Interviewer: The target is an ATP-cone domain-containing protein from a Candidatus Saccharibacteria bacterium, and the binder is a 93-residue minibinder.

Target sequence: MNEPHVLKRKTGQPEKFDALKLHSSIVAACLAVRAHDGEAHITAERVCRHVLDWLTTKSEVTSADIRRIAATHLSNYHSEAGYMYEHHSLMV

Starting design: MTKKEIEEKLEKFSDMSPDDQEKVAKELIELLEEYKEKIDKDLFDSYKEDLKLFKKLIKKKSKGEKLSKKEKRDIFITGTMLEVIAEYLVEKI

Here is the predicted structure of the unmutated complex.
């Protein structure tokens, strides 16, 4: 399996991409702007697919890069959720 | 398939042979169908497509066939989504 390495910005240490964490963060952002559960999960699935597709073109990325790409795609579906995701440290 | 069984399979999933990964995909499709009426229709359709594509491509890999660049991308994406789908189903049962 050809997985890109995610680098911590400060140390440059590689770590595995955590798709579950990304998905949960997007669901949380959608729920925070009052999307219902089904809509939140559909949106999260779609944003995750966009991020994963983008990752296939990369060998190394930072967590900040991933958050930026996810926020961009999420904003295209739900601008308020995208703003919430980008400007909040949503813990999942 | 029980919640515990799903969790155990997910823990091992990336280390499984292609044959075993295909079996997990088949089991998740069956479980997804079992809960069809409790899942948003658009979400169900999207998840089913992901699992079916993964199952198809991993079966091709298990037969020793070379995967195209597009197929390698698709198996990475759908295999990652398989883990997301499985966690969703754990929360439903």
């Amino acid at each position: 399996m050809n997985e890109p390495h995610v680098l911590k910005r400060k140390t440059g240490q590689p770590e595995k991409f955590d798709a579950l964490k990304l998905h949960s963060s997007i669901v949380a952002a959608c729920l925070a702007v009052r999307a219902h559960d089904g809509e939140a999960h559909i949106t999260a699935e779609r944003v995750c697919r966009h991020v994963l597709d983008w990752l296939t073109t990369k060998s190394e990325v930072t967590s900040a890069d991933i958050r930026r790409i996810a926020a961009t795609h999420l904003s295209n579906y739900h601008s308020e959720a995208g703003y919430m995701y980008e400007h909040h440290s949503l813990m999942v | 398939m029980t919640k515990k069984e799903i969790e155990e399979k997910l823990e091992k999933f990336s280390d499984m042979s292609p044959d075993d990964q295909e079996k997990v995909a088949k089991e998740l499709i069956e479980l997804l169908e079992e809960y069809k009426e409790k899942i948003d229709k658009d979400l169900f359709d999207s998840y089913k497509e992901d699992l079916k594509l993964f199952k198809k491509l991993i079966k091709k890999k298990s037969k020793g066939e070379k995967l195209s660049k597009k197929e390698k991308r698709d198996i990475f994406i759908t295999g990652t989504m398989l883990e997301v789908i499985a966690e969703y189903l754990v929360e439903k049962i």

How does the binder sit?

Designer: It lays helices 3 and 4 against a mostly helical face of the target. On helix 3, Leu43 rests against the target's His41 and Ile42, while Ser46, Tyr47 and Asp50 gather around the target's Glu45. On helix 4, Phe76, Ile77, Thr80 and Met81 surround the target's Leu52, and Val84 meets the target's Leu20 and His23. Salt bridges join binder Asp50 to target Arg49, and binder Arg73 to target Asp53.

Structures and outcomes here are computed, not measured, with each binding change reflecting how a structure prediction model rates that variant's interface.

Interviewer: What does the first trial, E87Y, do?

Designer: Computed binding stays about level. Tyrosine leans on the target's Leu20 just as glutamate does, so the ring finds no new partner. The starting sequence remains the working design.

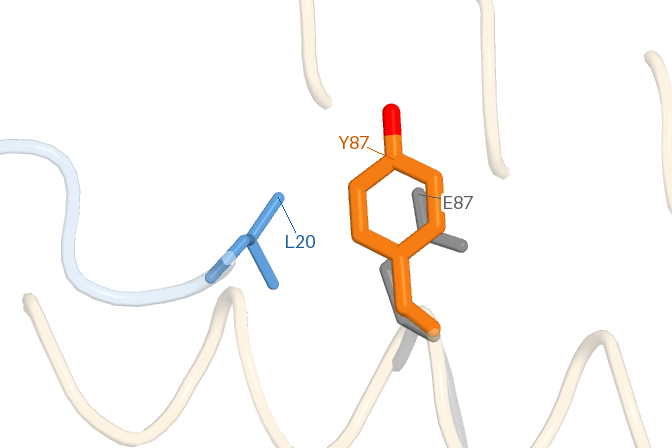
E87Y beside target Leu20, with the old side chain gray, the new one orange and target residues blue. The close-ups each come from a single predicted structure, whose polar contacts are dashed; only those that persist from model to model count as bonds in the text.

Interviewer: And M81L, on helix 4?

Designer: It is predicted to strengthen binding, and it enters the working design. Methionine stretches across the target's Glu45, Arg49 and Leu52, whereas leucine keeps only Leu52. Binder Val84 also picks up target Ala19. A shorter, less flexible side chain may fit this hydrophobic spot more neatly.

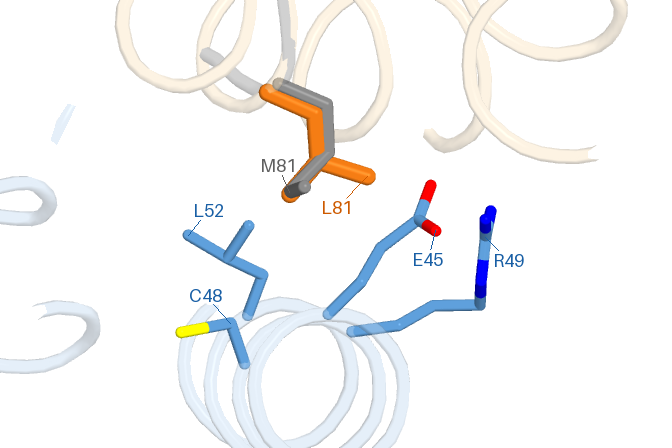
M81L with target Glu45, Cys48, Arg49 and Leu52.

Interviewer: What about K59R with V84I?

Designer: The pair ranks better, and both are carried forward. Neither lysine nor arginine at 59 has a lasting contact with the target. Ile84 meets the target's Ala19, Leu20 and His23, as valine does. Its extra carbon may fill that patch more fully, but the trial doesn't separate the two mutations.

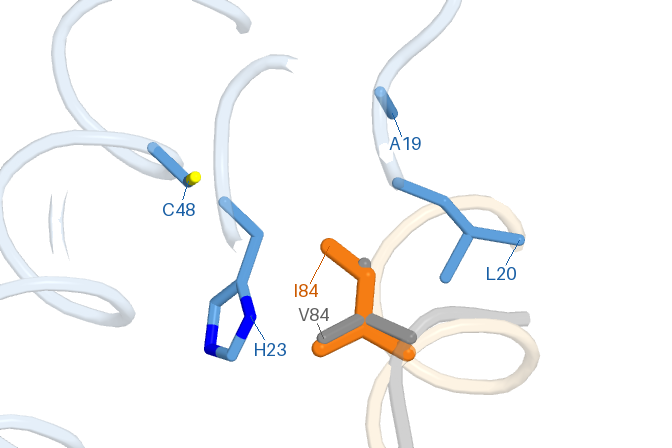
V84I with target Ala19, Leu20, His23 and Cys48.

Interviewer: How does L43D fare?

Designer: Computed binding goes down sharply, so Leu43 stays. Leucine fits against the target's His41 and Ile42, and with aspartate the binder has no reliable placement. A short, charged group is probably a poor substitute for that nonpolar contact.

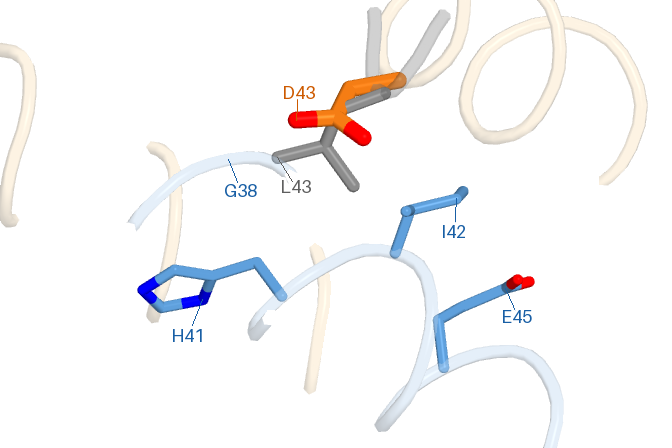
L43D with target Gly38, His41, Ile42 and Glu45.

Interviewer: Suppose D42E comes with I77V.

Designer: The ranking hardly moves, and neither is kept. The longer Glu42 settles against the target's Ile42, which aspartate only grazes. Val77 retains isoleucine's contacts with the target's Leu52 and Asp53, though binder Arg73 loses its salt bridge. Gains and losses may cancel.

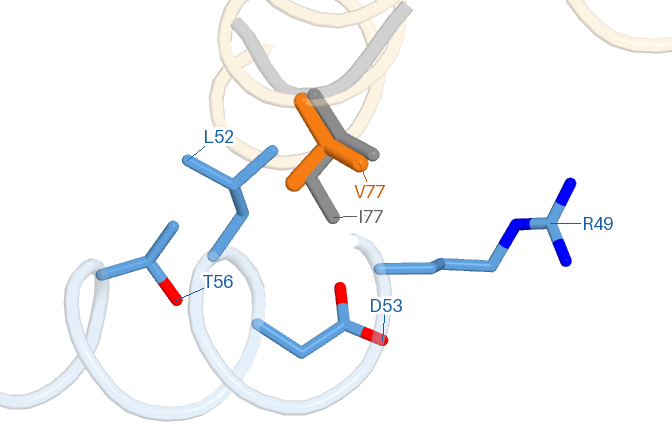
I77V with target Arg49, Leu52, Asp53 and Thr56.

Interviewer: What happens with D40M and L43Y?

Designer: They are predicted to impair binding severely and are dropped. In the working design, Asp40 sits in a loop against the target's Gly38, near Leu43's contact with target His41 and Ile42. The variant has no dependable pose. Tyrosine may be too bulky there, though the methionine could contribute.

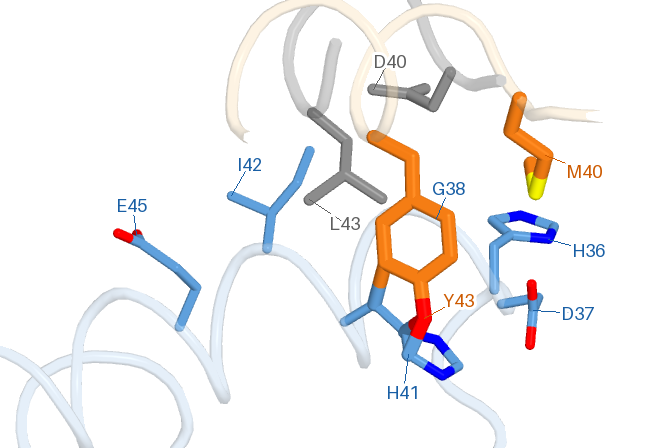
L43Y and D40M with target His36, Asp37, Gly38, His41, Ile42 and Glu45.

Interviewer: And D42N with R73Y?

Designer: This variant is predicted to bind worse and is set aside. Asn42, like aspartate, only brushes the target's Ile42. Tyr73 keeps arginine's contact with target Thr56 but cannot form the salt bridge to target Asp53. That loss is a plausible cause, although the bridge also disappears with D42E and I77V at no net cost.

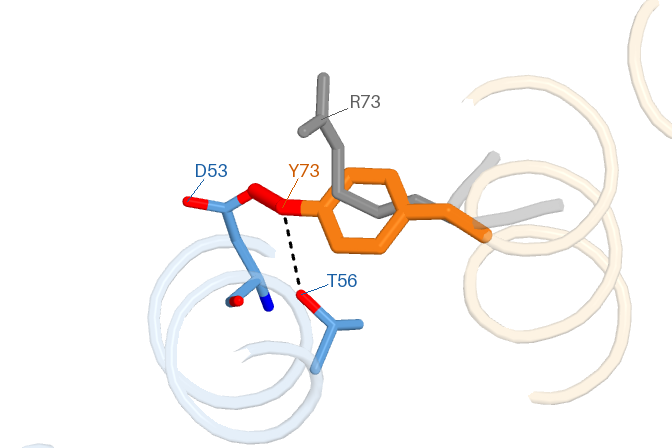
R73Y with target Asp53 and Thr56.

Interviewer: Where do I77R and Y88Q lead?

Designer: To a steep fall in computed binding, so both are discarded. Arg77 still touches the target's Leu52 and Asp53, but brings its positive charge close to the target's Arg49. Gln88 trades tyrosine's packing on target His41 for a hydrogen bond, and also reaches target His23. Binder Asp74 ends up near target Asp53, and binder Ser46 switches its hydrogen bond from target Glu45 to Arg49. The new like-charge pairs may outweigh the added contacts.

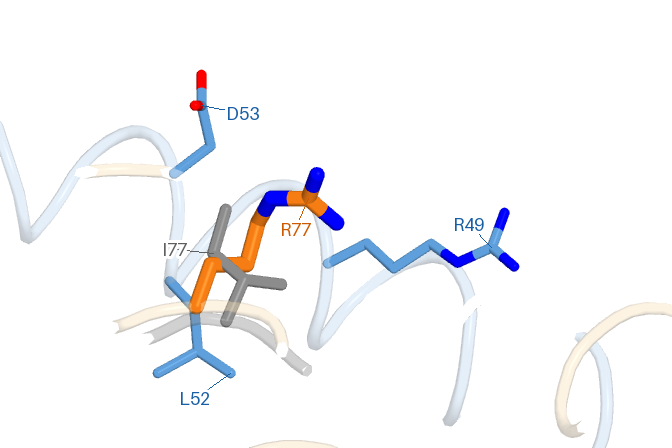
I77R with target Arg49, Leu52 and Asp53.

Interviewer: How about E83P with E87K?

Designer: Predicted binding is essentially unchanged, and the working design stands. Pro83 gives up glutamate's faint touch on the target's Leu20, while Lys87 stays against that leucine despite the reversed charge. Binder Ser46 loses its hydrogen bond to target Glu45. Proline usually strains a helix, but no net penalty shows here.

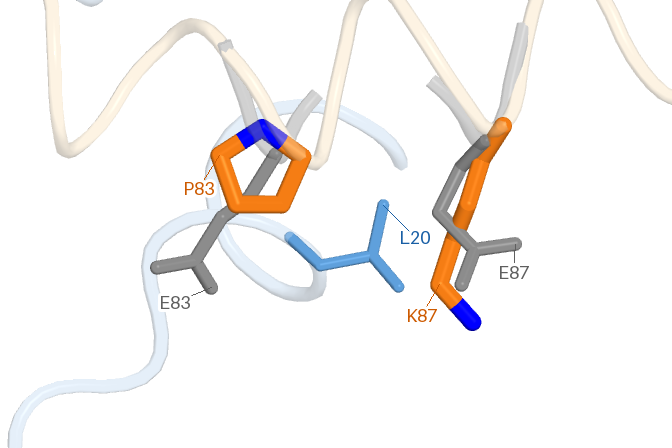
E87K and E83P beside target Leu20.

Interviewer: What if R73Y is paired with L43K?

Designer: That ranks far worse and is not kept. With Leu43 and Arg73 both replaced, the binder no longer docks convincingly. The other R73Y variant keeps its pose, which suggests that lysine adds to the damage by putting a charge where leucine meets the target's His41 and Ile42.

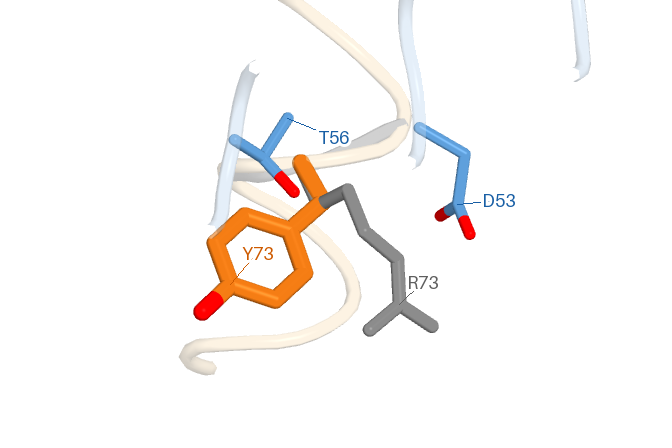
R73Y, overlaid on the working design's pose, with target Asp53 and Thr56.

Interviewer: What do L43A and T80Y do?

Designer: They are predicted to weaken binding, so neither stays. Ala43 loses the target's His41 and scarcely reaches its Ile42. Tyr80 keeps threonine's contact with target Leu52, adds target Phe17 and Ala19, and hydrogen-bonds to target Glu3. Binder Ile84 exchanges target Ala19 for Cys48, and binder Lys92 forms a salt bridge with target Asp37. These additions may not make up for the missing leucine, but tyrosine's own effect is unknown.

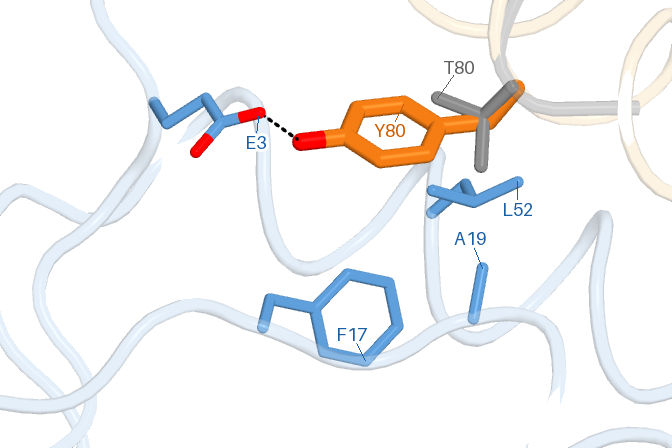
T80Y with target Glu3, Phe17, Ala19 and Leu52.

Interviewer: And E87Q alone?

Designer: It ranks about the same and is not adopted. Glutamine keeps the contact with the target's Leu20, and binder Phe76 touches target Met1. Acidic, aromatic, basic and amide side chains all appear tolerated at 87.

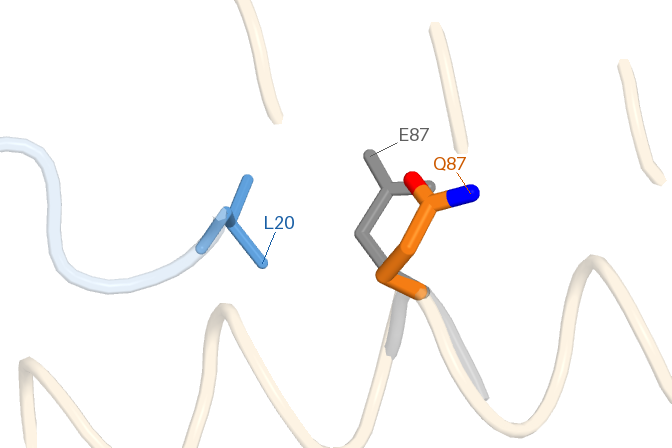
E87Q beside target Leu20.

Interviewer: What does L43F bring?

Designer: It is predicted to weaken binding greatly, leaving the binder's position uncertain, so leucine remains. Phenylalanine is hydrophobic too, which suggests that the spot against the target's His41 and Ile42 also demands the right size and shape.

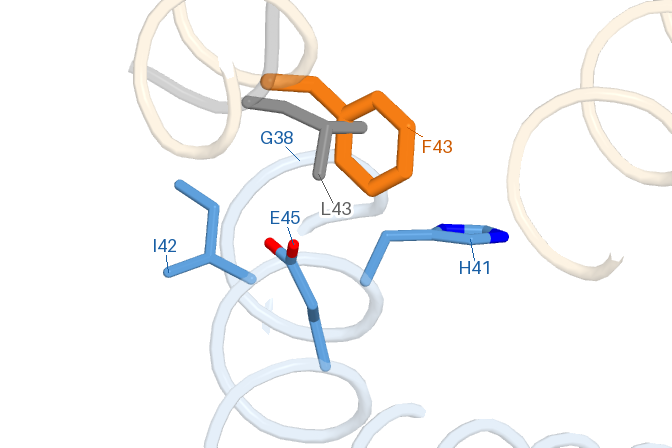
L43F, overlaid on the working design's pose, with target Gly38, His41, Ile42 and Glu45.

Interviewer: How do R73V and L81V compare with the working design?

Designer: The variant is predicted to bind much worse and is dropped. No trustworthy pose emerges. Valine at 73 cannot pair with the target's Asp53, and at 81 it may be too short to cover the target's Leu52. Either or both could be responsible.

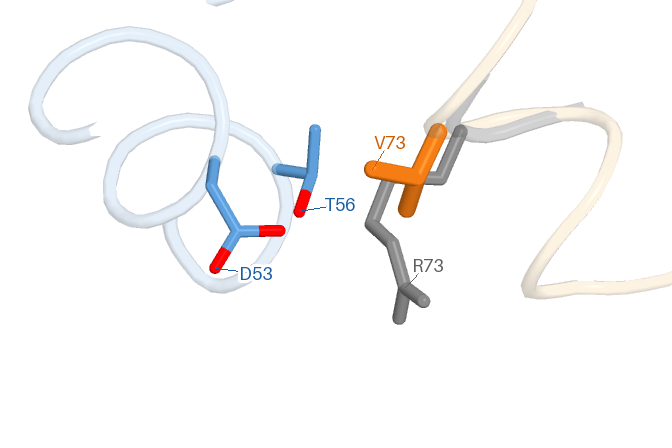
R73V, overlaid on the working design's pose, with target Asp53 and Thr56.

Interviewer: What about Y47E with K92E?

Designer: Computed binding holds roughly steady, and neither is carried forward. Glu47 lies against the target's Glu45 as tyrosine does, now with a like charge, and binder Ser46 loses its hydrogen bond there. Glu92 drops lysine's glancing contact with target Asp37. Meanwhile binder Leu81 gains target Arg49 and binder Ile84 gains target Cys48, which may offset the repulsion.

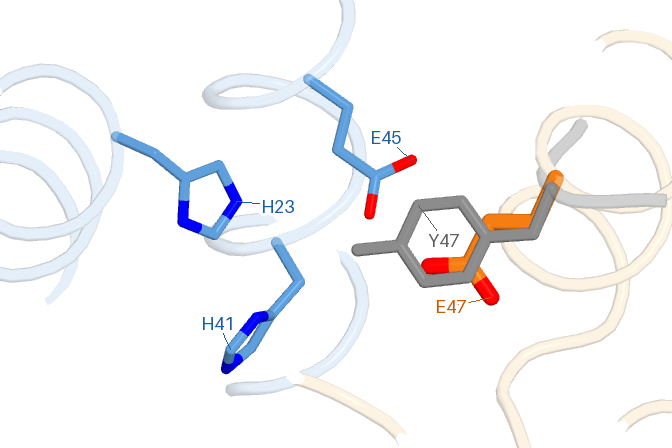
Y47E with target His23, His41 and Glu45.

Interviewer: And V90A?

Designer: Its predicted effect on binding is negligible, so valine stays. Position 90 is on helix 4, but neither side chain makes sustained contact with the target.

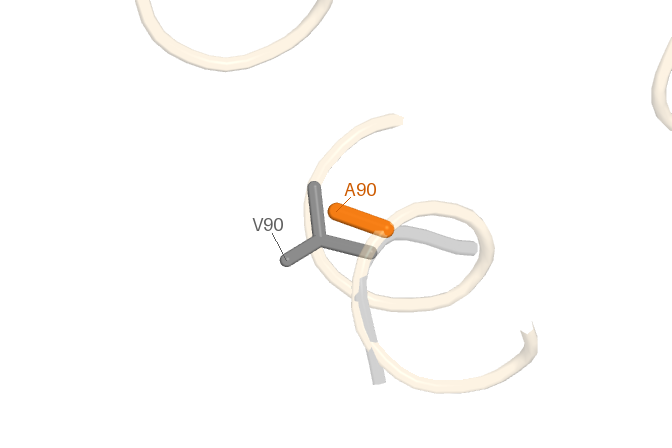
V90A, with no target residue near enough to draw.

Interviewer: What happens when L43A comes with R73I?

Designer: Computed binding goes down a long way, and both are rejected. The binder's placement becomes unreliable. Alanine is too short to match leucine's reach to the target's His41 and Ile42, and isoleucine has no charge for the target's Asp53. Since Ala43 keeps a pose alongside Tyr80, weakening both ends of the interface may be the trouble here.

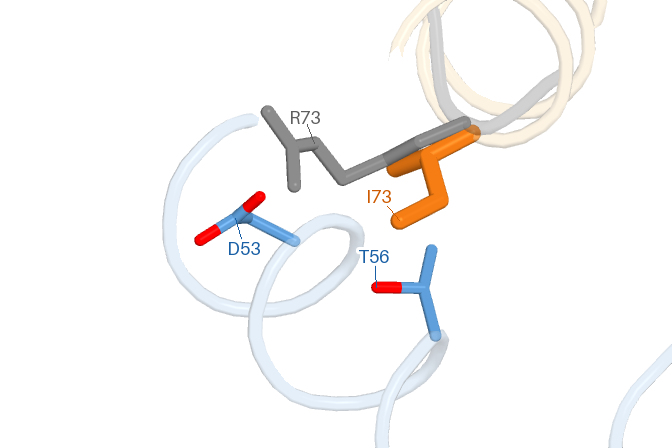
R73I, overlaid on the working design's pose, with target Asp53 and Thr56.

Interviewer: And D50Y with I84V?

Designer: They rank far worse, with no credible pose, and are not kept. Tyrosine removes Asp50's salt bridge to the target's Arg49, along with its unfavorable closeness to target Glu45. Valine shortens the side chain facing target Ala19, Leu20 and His23. Earlier designs dock with Val84, so D50Y is the likelier cause, though it is not tested alone.

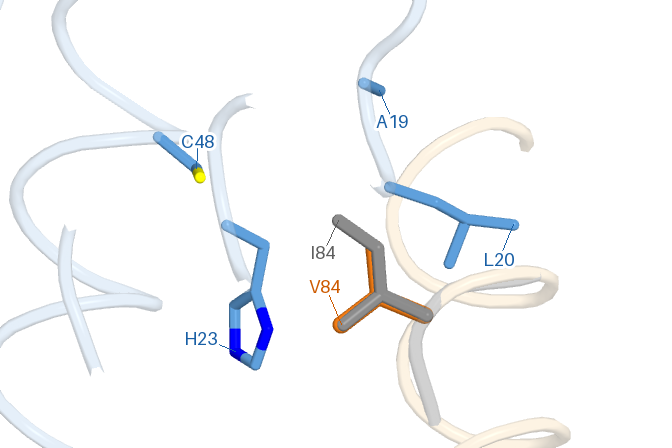
I84V, overlaid on the working design's pose, with target Ala19, Leu20, His23 and Cys48.

Interviewer: What do E11K and S46A do?

Designer: Together they are predicted to improve binding, and both join the working design. Position 11, on helix 1, has no regular target contact before or after. Ala46 gives up serine's hydrogen bond to the target's Glu45 and only skims it. The contacts don't explain the gain. Alanine's preference for helices or the change in overall charge might contribute.

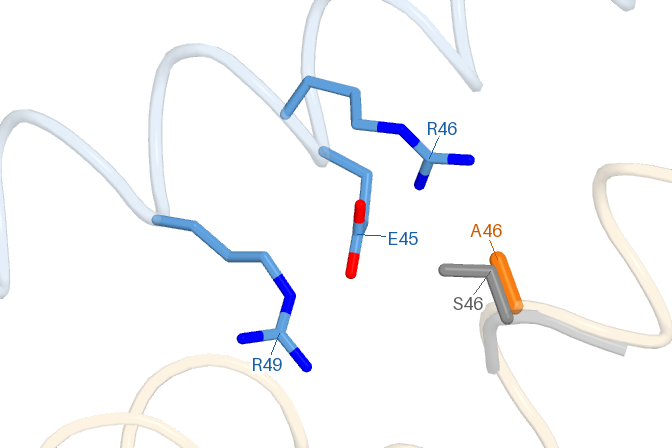
S46A with target Glu45, Arg46 and Arg49.

Interviewer: Which design comes out best overall?

Designer: The one carrying E11K, S46A, K59R, M81L and V84I. It ranks far better than the start, and its interface is predicted with confidence.

Final design: MTKKEIEEKLKKFSDMSPDDQEKVAKELIELLEEYKEKIDKDLFDAYKEDLKLFKKLIRKKSKGEKLSKKEKRDIFITGTLLEIIAEYLVEKI

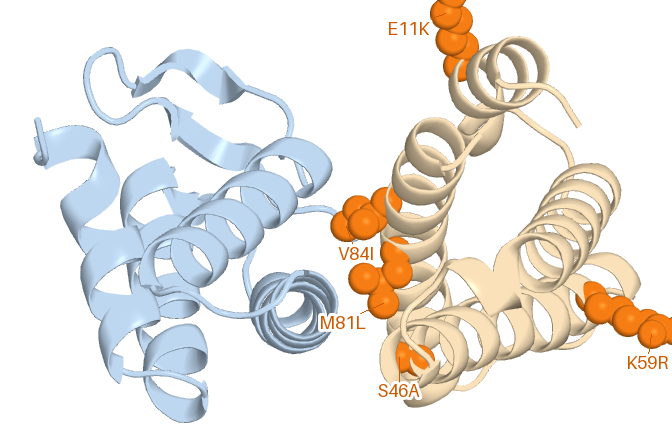
The final complex, with the target pale blue, the binder pale orange and the side chains that differ from the start as orange spheres.

Interviewer: So what does this target want from a binder?

Designer: The predictions favor medium-sized hydrophobic side chains at the main contacts. They want leucine at binder position 43, against the target's His41 and Ile42, where every variant with a replacement ranks worse. Around the target's Leu52, they prefer Leu81 to methionine, with Phe76, Ile77 and Thr80 alongside. Ile84 appears to suit the target's Ala19, Leu20 and His23, although its benefit is never isolated.

They also favor keeping binder Arg73 opposite target Asp53, binder Asp50 opposite target Arg49, and binder Tyr88 against target His41, though that evidence comes from paired mutations. Binder positions 87 and 90 look permissive, and the hydrogen bond from position 46 looks dispensable. They argue against charged or aromatic side chains at 43, and more tentatively against alanine there or a positive charge at 77, beside the target's Arg49.